The target is a Tubulin/FtsZ GTPase domain-containing protein from Arcobacteraceae.

Target sequence: MKKITILALGGAGANFLNSFEKEFKKDSLGIAFNLLHLEEKSFNKSNLEKSLKGSSKVFVLFGIGSNSKLSMVLSDILNKEAYLSNYIIIKPFAFEDDEKLKLFEDINEKLNNMVKNIQIIDCDEISSNNLDENISISKIFLNIDKYIFEQILEKTS

Starting minibinder: MPSIDDYGLNEEEKELFEEFLEIVKEMSGKAILKMLKKIAGNKSPSNEDEVLAKAAIFYLKNQGFLY

All structures and binding effects described here come from computation, not from experiment.

## Round 1

What does S28R/Y67S, in two loops of the starting binder, do? Predicted binding is greatly reduced. R28 trades a hydrogen bond to the backbone of target E133 for one to target N134. S67 keeps the backbone bond to target K100 but loses the tyrosine's packing against target G11 and A12. Either loss could be responsible, and new hydrogen bonds from binder K37 do not compensate. The starting design remains the parent, the best design so far.

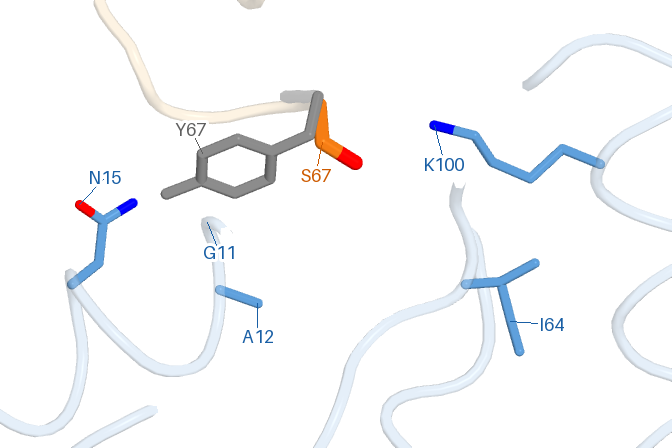
Y67S beside target G11, A12 and K100, with the old side chain gray, the new one orange and target residues blue. Here and below, any dashes link polar atoms that lie close in one sampled model; the text counts only contacts that most of the models share.

## Round 2

How does L33F, in the binder's second helix, fare? It ranks far lower. The leucine nestles among target F93, F95, I137 and I140. Phenylalanine reaches target S127 and F141 but leaves I137, while binder S28 and K30 lose contact with target N134 and N130, respectively. The ring probably displaces this stretch of the binder.

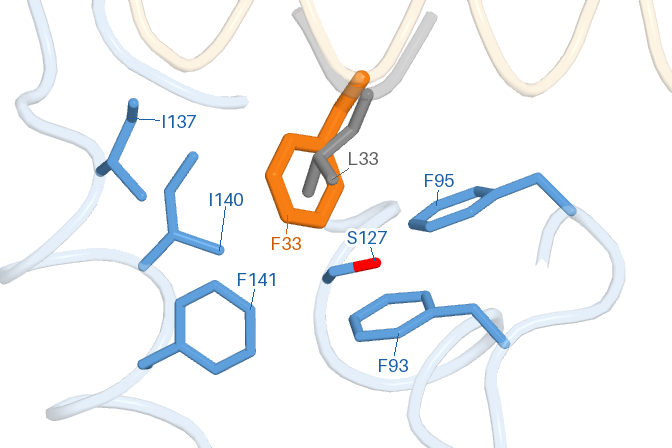
L33F among target F93, F95, I137, I140 and F141.

## Round 3

What follows from K37V, one turn along that helix? Predicted binding is essentially unchanged. Lysine and valine both only graze target F95, so the lysine seems to contribute little in the parent, and a short hydrophobic replacement adds nothing. The mutation is not kept.

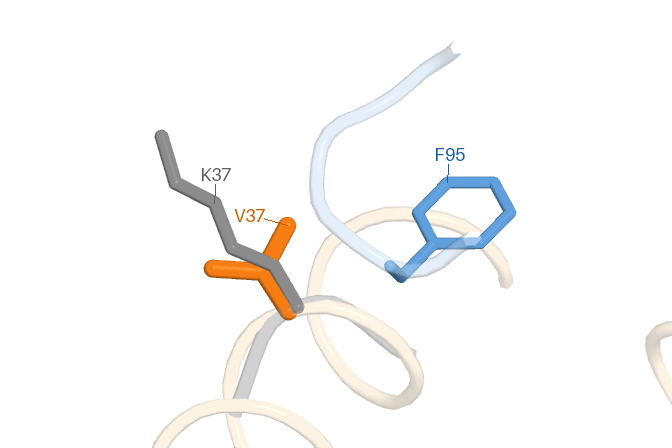
K37V near target F95.

## Round 4

What happens with L36V/K37A/Y67K? The combination is predicted to impair binding severely. The binder cannot be placed reliably, so its new contacts are unknown. In the parent, L36 rests against target F95, and Y67 meets target G11, A12 and K100. A shorter residue 36 might cover F95 poorly, and K67 might repel K100, but neither idea is tested separately here.

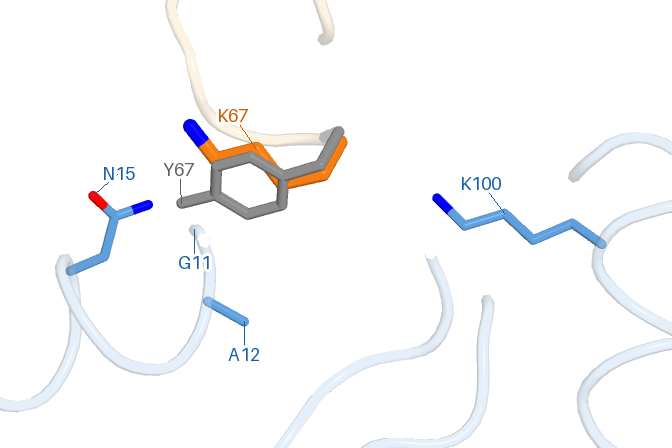
Y67K with target G11, A12, N15 and K100.

## Round 5

How does the isomer swap L36I, in the second helix, compare with the parent? It ranks lower. Isoleucine still touches target F95, and binder L66 now does too, so the contacts do not explain the drop. Isoleucine branches closer to the backbone, which may suit the helix or the neighbouring ring less well.

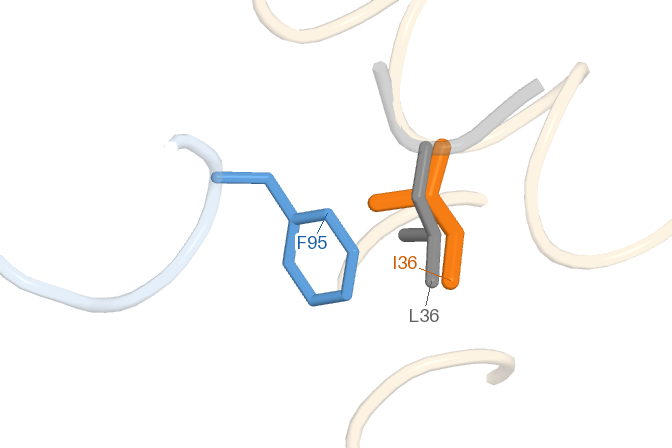
L36I beside target F95.

## Round 6

What is the effect of A40L, farther along the same helix? Predicted binding is reduced. Both residues contact target F95, and the variant adds contacts from binder K30 to target I135 and from binder L66 to F95. Nothing here accounts for the decline, but more hydrophobic contact evidently does not guarantee a better design.

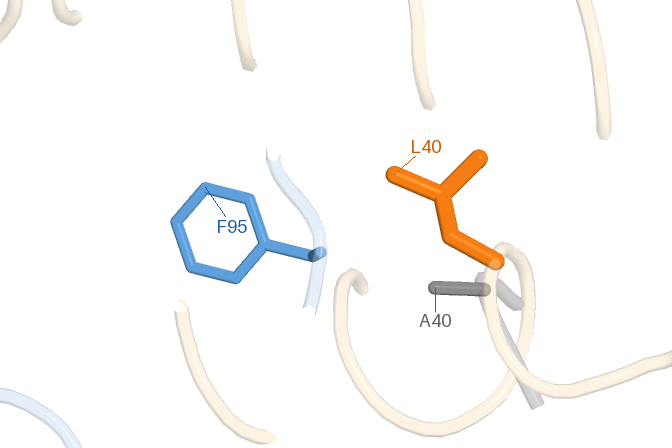
A40L beside target F95.

## Round 7

Where does S28N/K30H, at the start of the second helix, rank? It falls below the parent. N28 keeps the bond to the backbone of target E133 but no longer lies against target N134. H30 still touches E133, yet loses the lysine's salt bridge to it and the hydrogen bond to the backbone of target N130. Histidine is shorter and mostly uncharged, making it a plausible culprit, though the mutations are not separated.

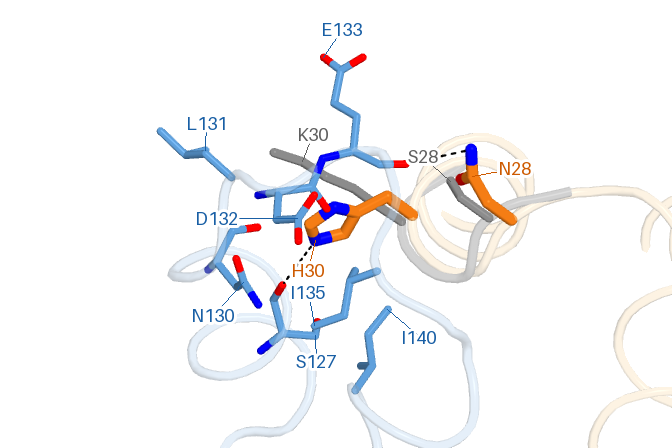
S28N/K30H near target N130, L131, D132 and E133.

## Round 8

What comes of K37R/K61I, in the second and third helices? The pair is predicted to improve binding and becomes the parent. Where lysine only brushed target F95, R37 forms a salt bridge with target D124 and hydrogen bonds to its backbone and to target S127. Arginine's long reach and broad charged tip suit this polar patch. Position 61 makes no lasting target contact before or after, so R37 is the likelier cause, although an indirect contribution from I61 remains possible.

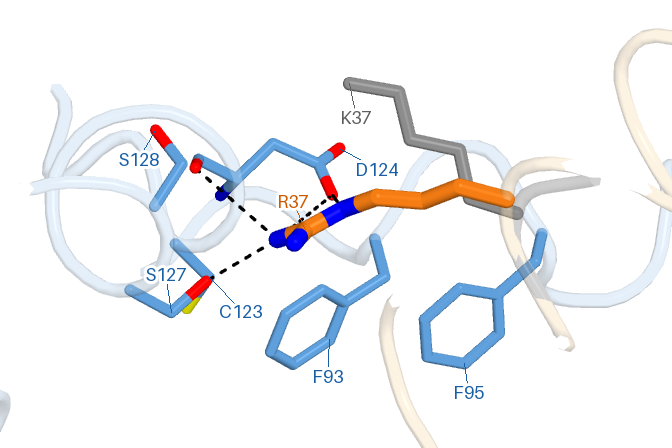
K37R with target F95, D124 and S127.

## Round 9

How does the new parent respond to L36V/Y67N? Predicted binding is reduced. Y67 only skims target G11, A12 and K100 in this parent, whereas N67 hydrogen-bonds to the A12 backbone and uses its own backbone to bond to K100. V36 still meets target F95, but binder L33 loses target F93. Looser hydrophobic packing may outweigh the polar gains.

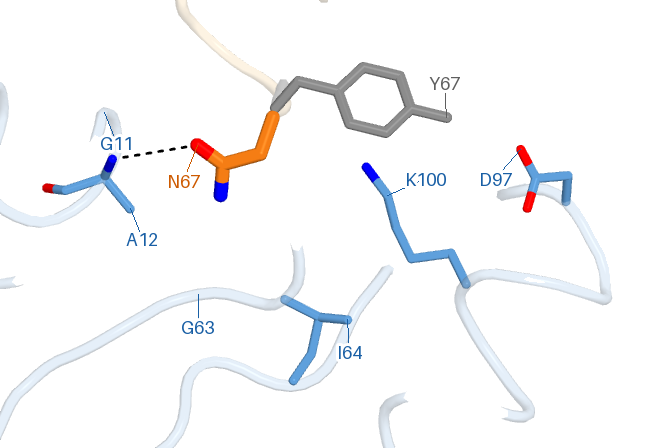
Y67N with target G11, A12, G63 and K100.

## Round 10

What does L36T/A40I do on neighbouring turns of the second helix? The variant ranks far lower. Both positions still touch target F95, while binder I57 loses its contact with that ring. Threonine puts a hydroxyl where leucine offered only hydrocarbon, and both new residues branch near the backbone, which helices tolerate poorly. Either feature could disturb the fit around F95.

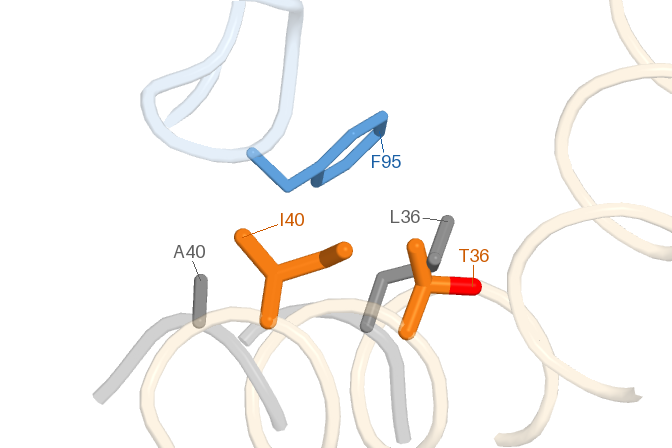
L36T/A40I around target F95.

## Round 11

What is the outcome of A40H/A53R/Y67D, spread over two helices and the tail? Predicted binding is improved, and all three mutations enter the parent. H40 extends the alanine's contact with target F95 to target A94. R53 forms a salt bridge with target D97, where alanine had no stable contact. Binder I32 also gains target I137.

D67 replaces the tyrosine's glancing contacts with hydrogen bonds to the backbone of target G11 and A12, sits against A12 and target G63, and bonds through its backbone to target K100. Glycine-rich loops often cradle negative groups with their backbone amides, so aspartate is a plausible match. No single mutation can be credited.

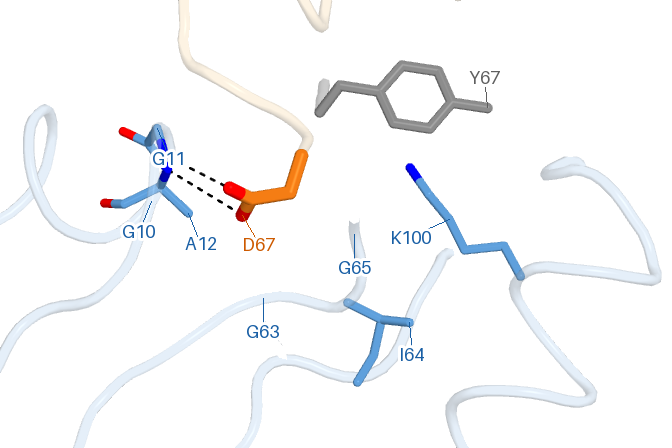
Y67D among target G10, G11, A12, G63 and K100.

## Round 12

How does L33I/H40D, both in the second helix, perform? It is predicted to impair binding. I33 keeps target F93, F95 and I137 but loses target I140, and D40 keeps F95 but loses target A94. Binder I32 also leaves I137, and binder D67 shifts from target G63 toward G11. A reshaped residue 33 or a negative charge beside the F95 ring could each be to blame.

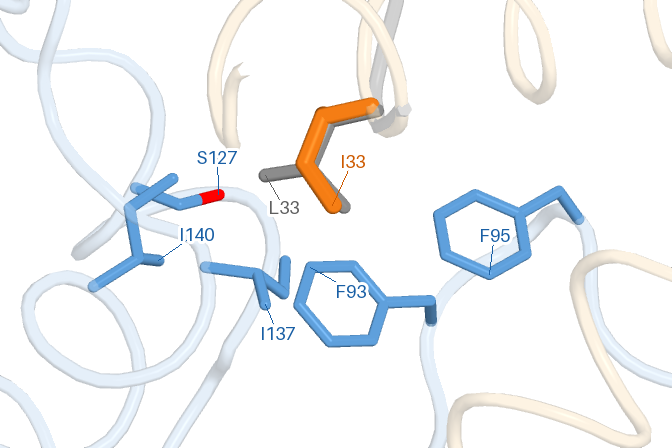
L33I among target F93, F95, I137 and I140.

## Round 13

What does an aromatic ring bring in L36F? The design ranks lower. F36 contacts target F95 as leucine did, and binder R53 gains a bond to the F95 backbone. However, binder L33 loses target I137, and binder R37 loses its salt bridge to target D124 and its bond to target S127. The bulkier residue probably nudges the helix away from these partners.

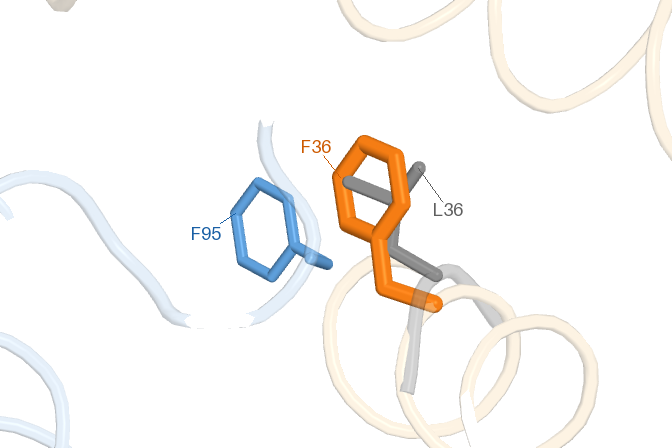
L36F beside target F95.

## Round 14

How does L33F behave in the current parent? Predicted binding drops sharply, as in round 2. The ring keeps all of leucine's partners and adds target S127 and F141. Yet binder S28 loses its hydrogen bond to target E133, binder K30 its salt bridge to E133, and binder I32 its contact with target I137. Two parents now suggest that a ring here unsettles the start of the helix.

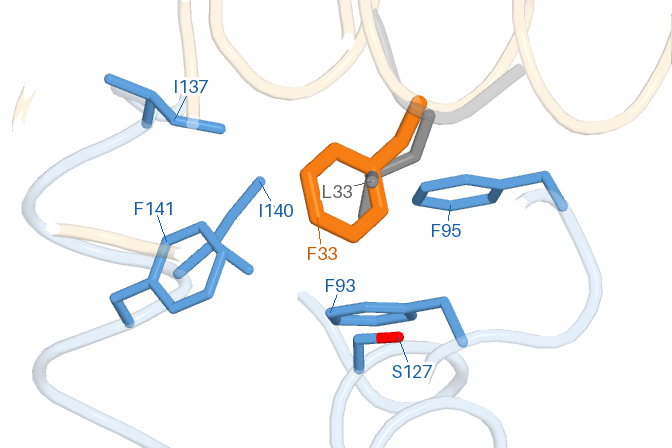
L33F with target F93, F95, S127, I137 and F141.

## Round 15

What results from L66I, in the binder's tail? This mutation is predicted to improve binding and is carried forward. Both isomers lie against target F93, E96 and F141, so the contacts offer no explanation. Isoleucine may fit that surface more closely, or its branching may steady the loop next to binder D67.

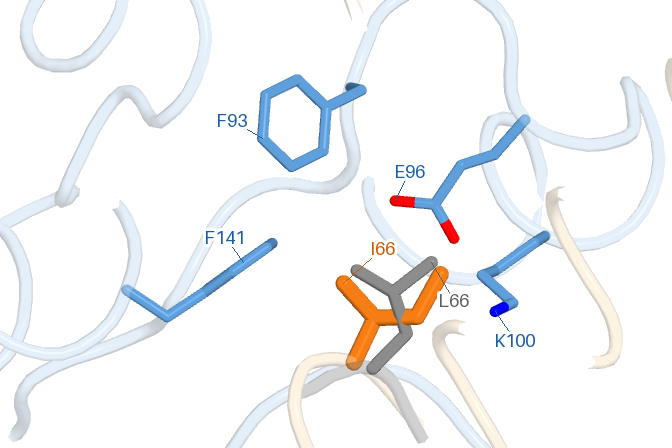
L66I among target F93, E96, K100 and F141.

## Round 16

Where does P2A/A31Q/I57V stand against the parent? It ranks about level and is not adopted. Positions 2 and 31 have no persistent target contact in either design. In the third helix, V57 settles against target F95, where I57 only brushed F95 and target E96, while binder L33 loses target F93. These small shifts may cancel or simply matter little.

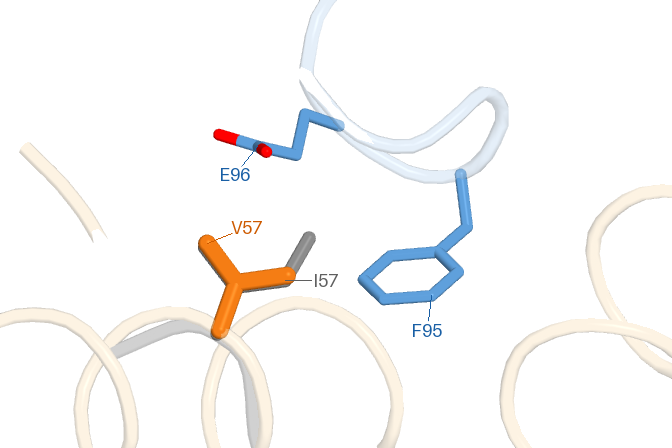
I57V near target F95 and E96.

## Round 17

What about L36A/D49E/I57V? Predicted binding is much reduced, and no dependable arrangement of the complex emerges. In the parent, D49 has no regular target partner, while L36 and, more faintly, I57 touch target F95. Trimming both may leave that ring poorly covered. Since I57V was tolerated in round 16, L36A is a suspect, though not an isolated one.

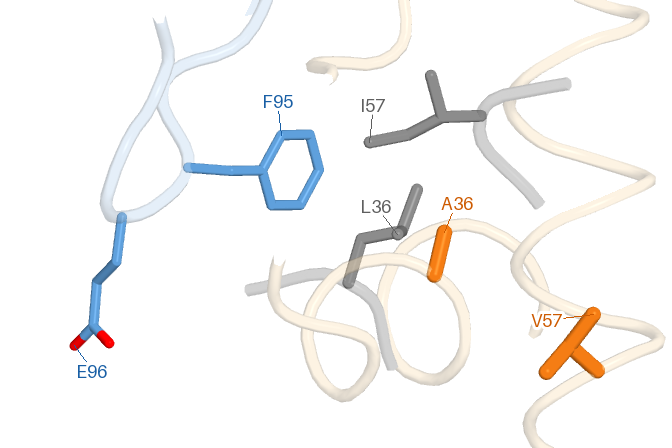
L36A/I57V around target F95 and E96.

## Round 18

How does L36A/N47R, in the second and third helices, turn out? Predicted binding is about unchanged, so the parent stays. A36 still touches target F95, and binder I57 now lies against F95 and target E96, perhaps making up for the smaller side chain. Neither asparagine nor arginine at position 47 engages the target consistently.

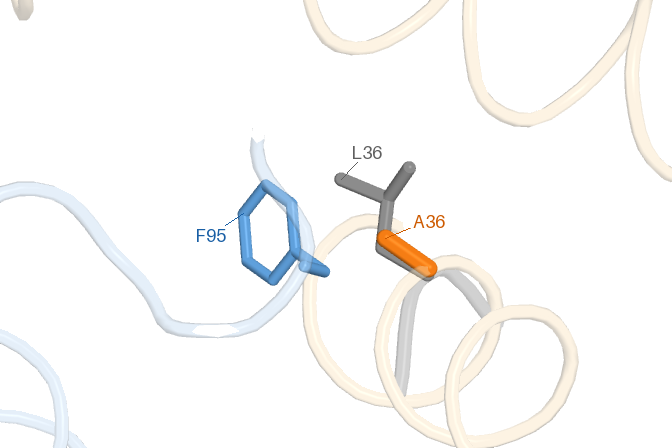
L36A beside target F95, in the L36A/N47R variant.

## Round 19

What does L36A do alone? It ranks far lower, and the binder's position on the target becomes uncertain. Removing most of the side chain that rests on target F95 is a plausible cause, but round 18 tolerates the same mutation alongside N47R, a difference that R47's contacts cannot explain. Leucine seems the dependable choice here, without being strictly required.

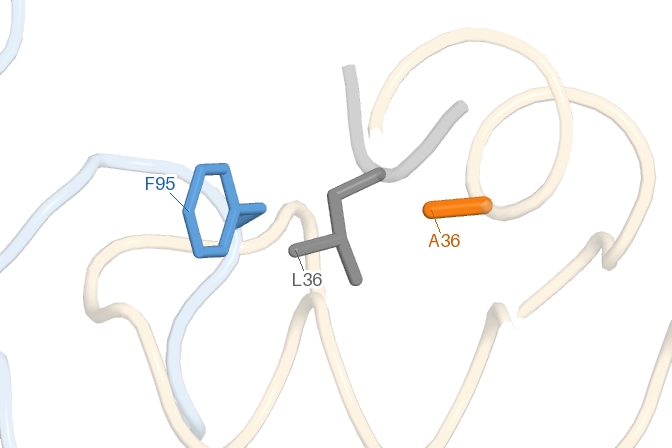
L36A near target F95, with the variant laid onto the parent's pose.

## The resulting design

The best design overall is the one from round 15, carrying K37R/A40H/A53R/K61I/L66I/Y67D. It ranks far higher than the start, and its interface is predicted with confidence.

Final sequence: MPSIDDYGLNEEEKELFEEFLEIVKEMSGKAILKMLRKIHGNKSPSNEDEVLRKAAIFYLINQGFID

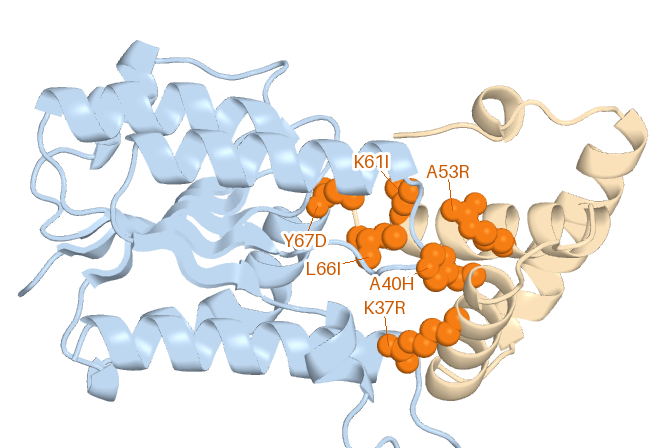
The whole final complex, with the target pale blue, the binder pale orange and side chains that differ from the start as orange spheres.

## What this target wants

The predictions favor a closely fitted hydrophobic centre over target F93, F95, I137, I140 and F141. Binder L33 and L36 are best left as leucines, supported by I32, L60 and F65, with isoleucine preferred to leucine at 66.

Around that centre, they favor complementary polar groups. Binder S28, G29 and K30 hold the target loop from E133 to I135, with K30 supplying a positive charge for E133. Arginines at 37 and 53 pair with target D124 and D97, histidine at 40 meets target A94 and F95, and aspartate at 67 engages the backbone of target G11 and A12. These last four arrived in combinations, so their individual value is inferred.

The predictions argue against phenylalanine at 33 or 36, isoleucine at 36 and leucine at 40. Shrinking residue 36 is risky, and serine, lysine and asparagine at 67 appear only in lower-ranking combinations. Above all, added contacts are a poor bargain when they come at the expense of neighbouring hydrogen bonds and salt bridges.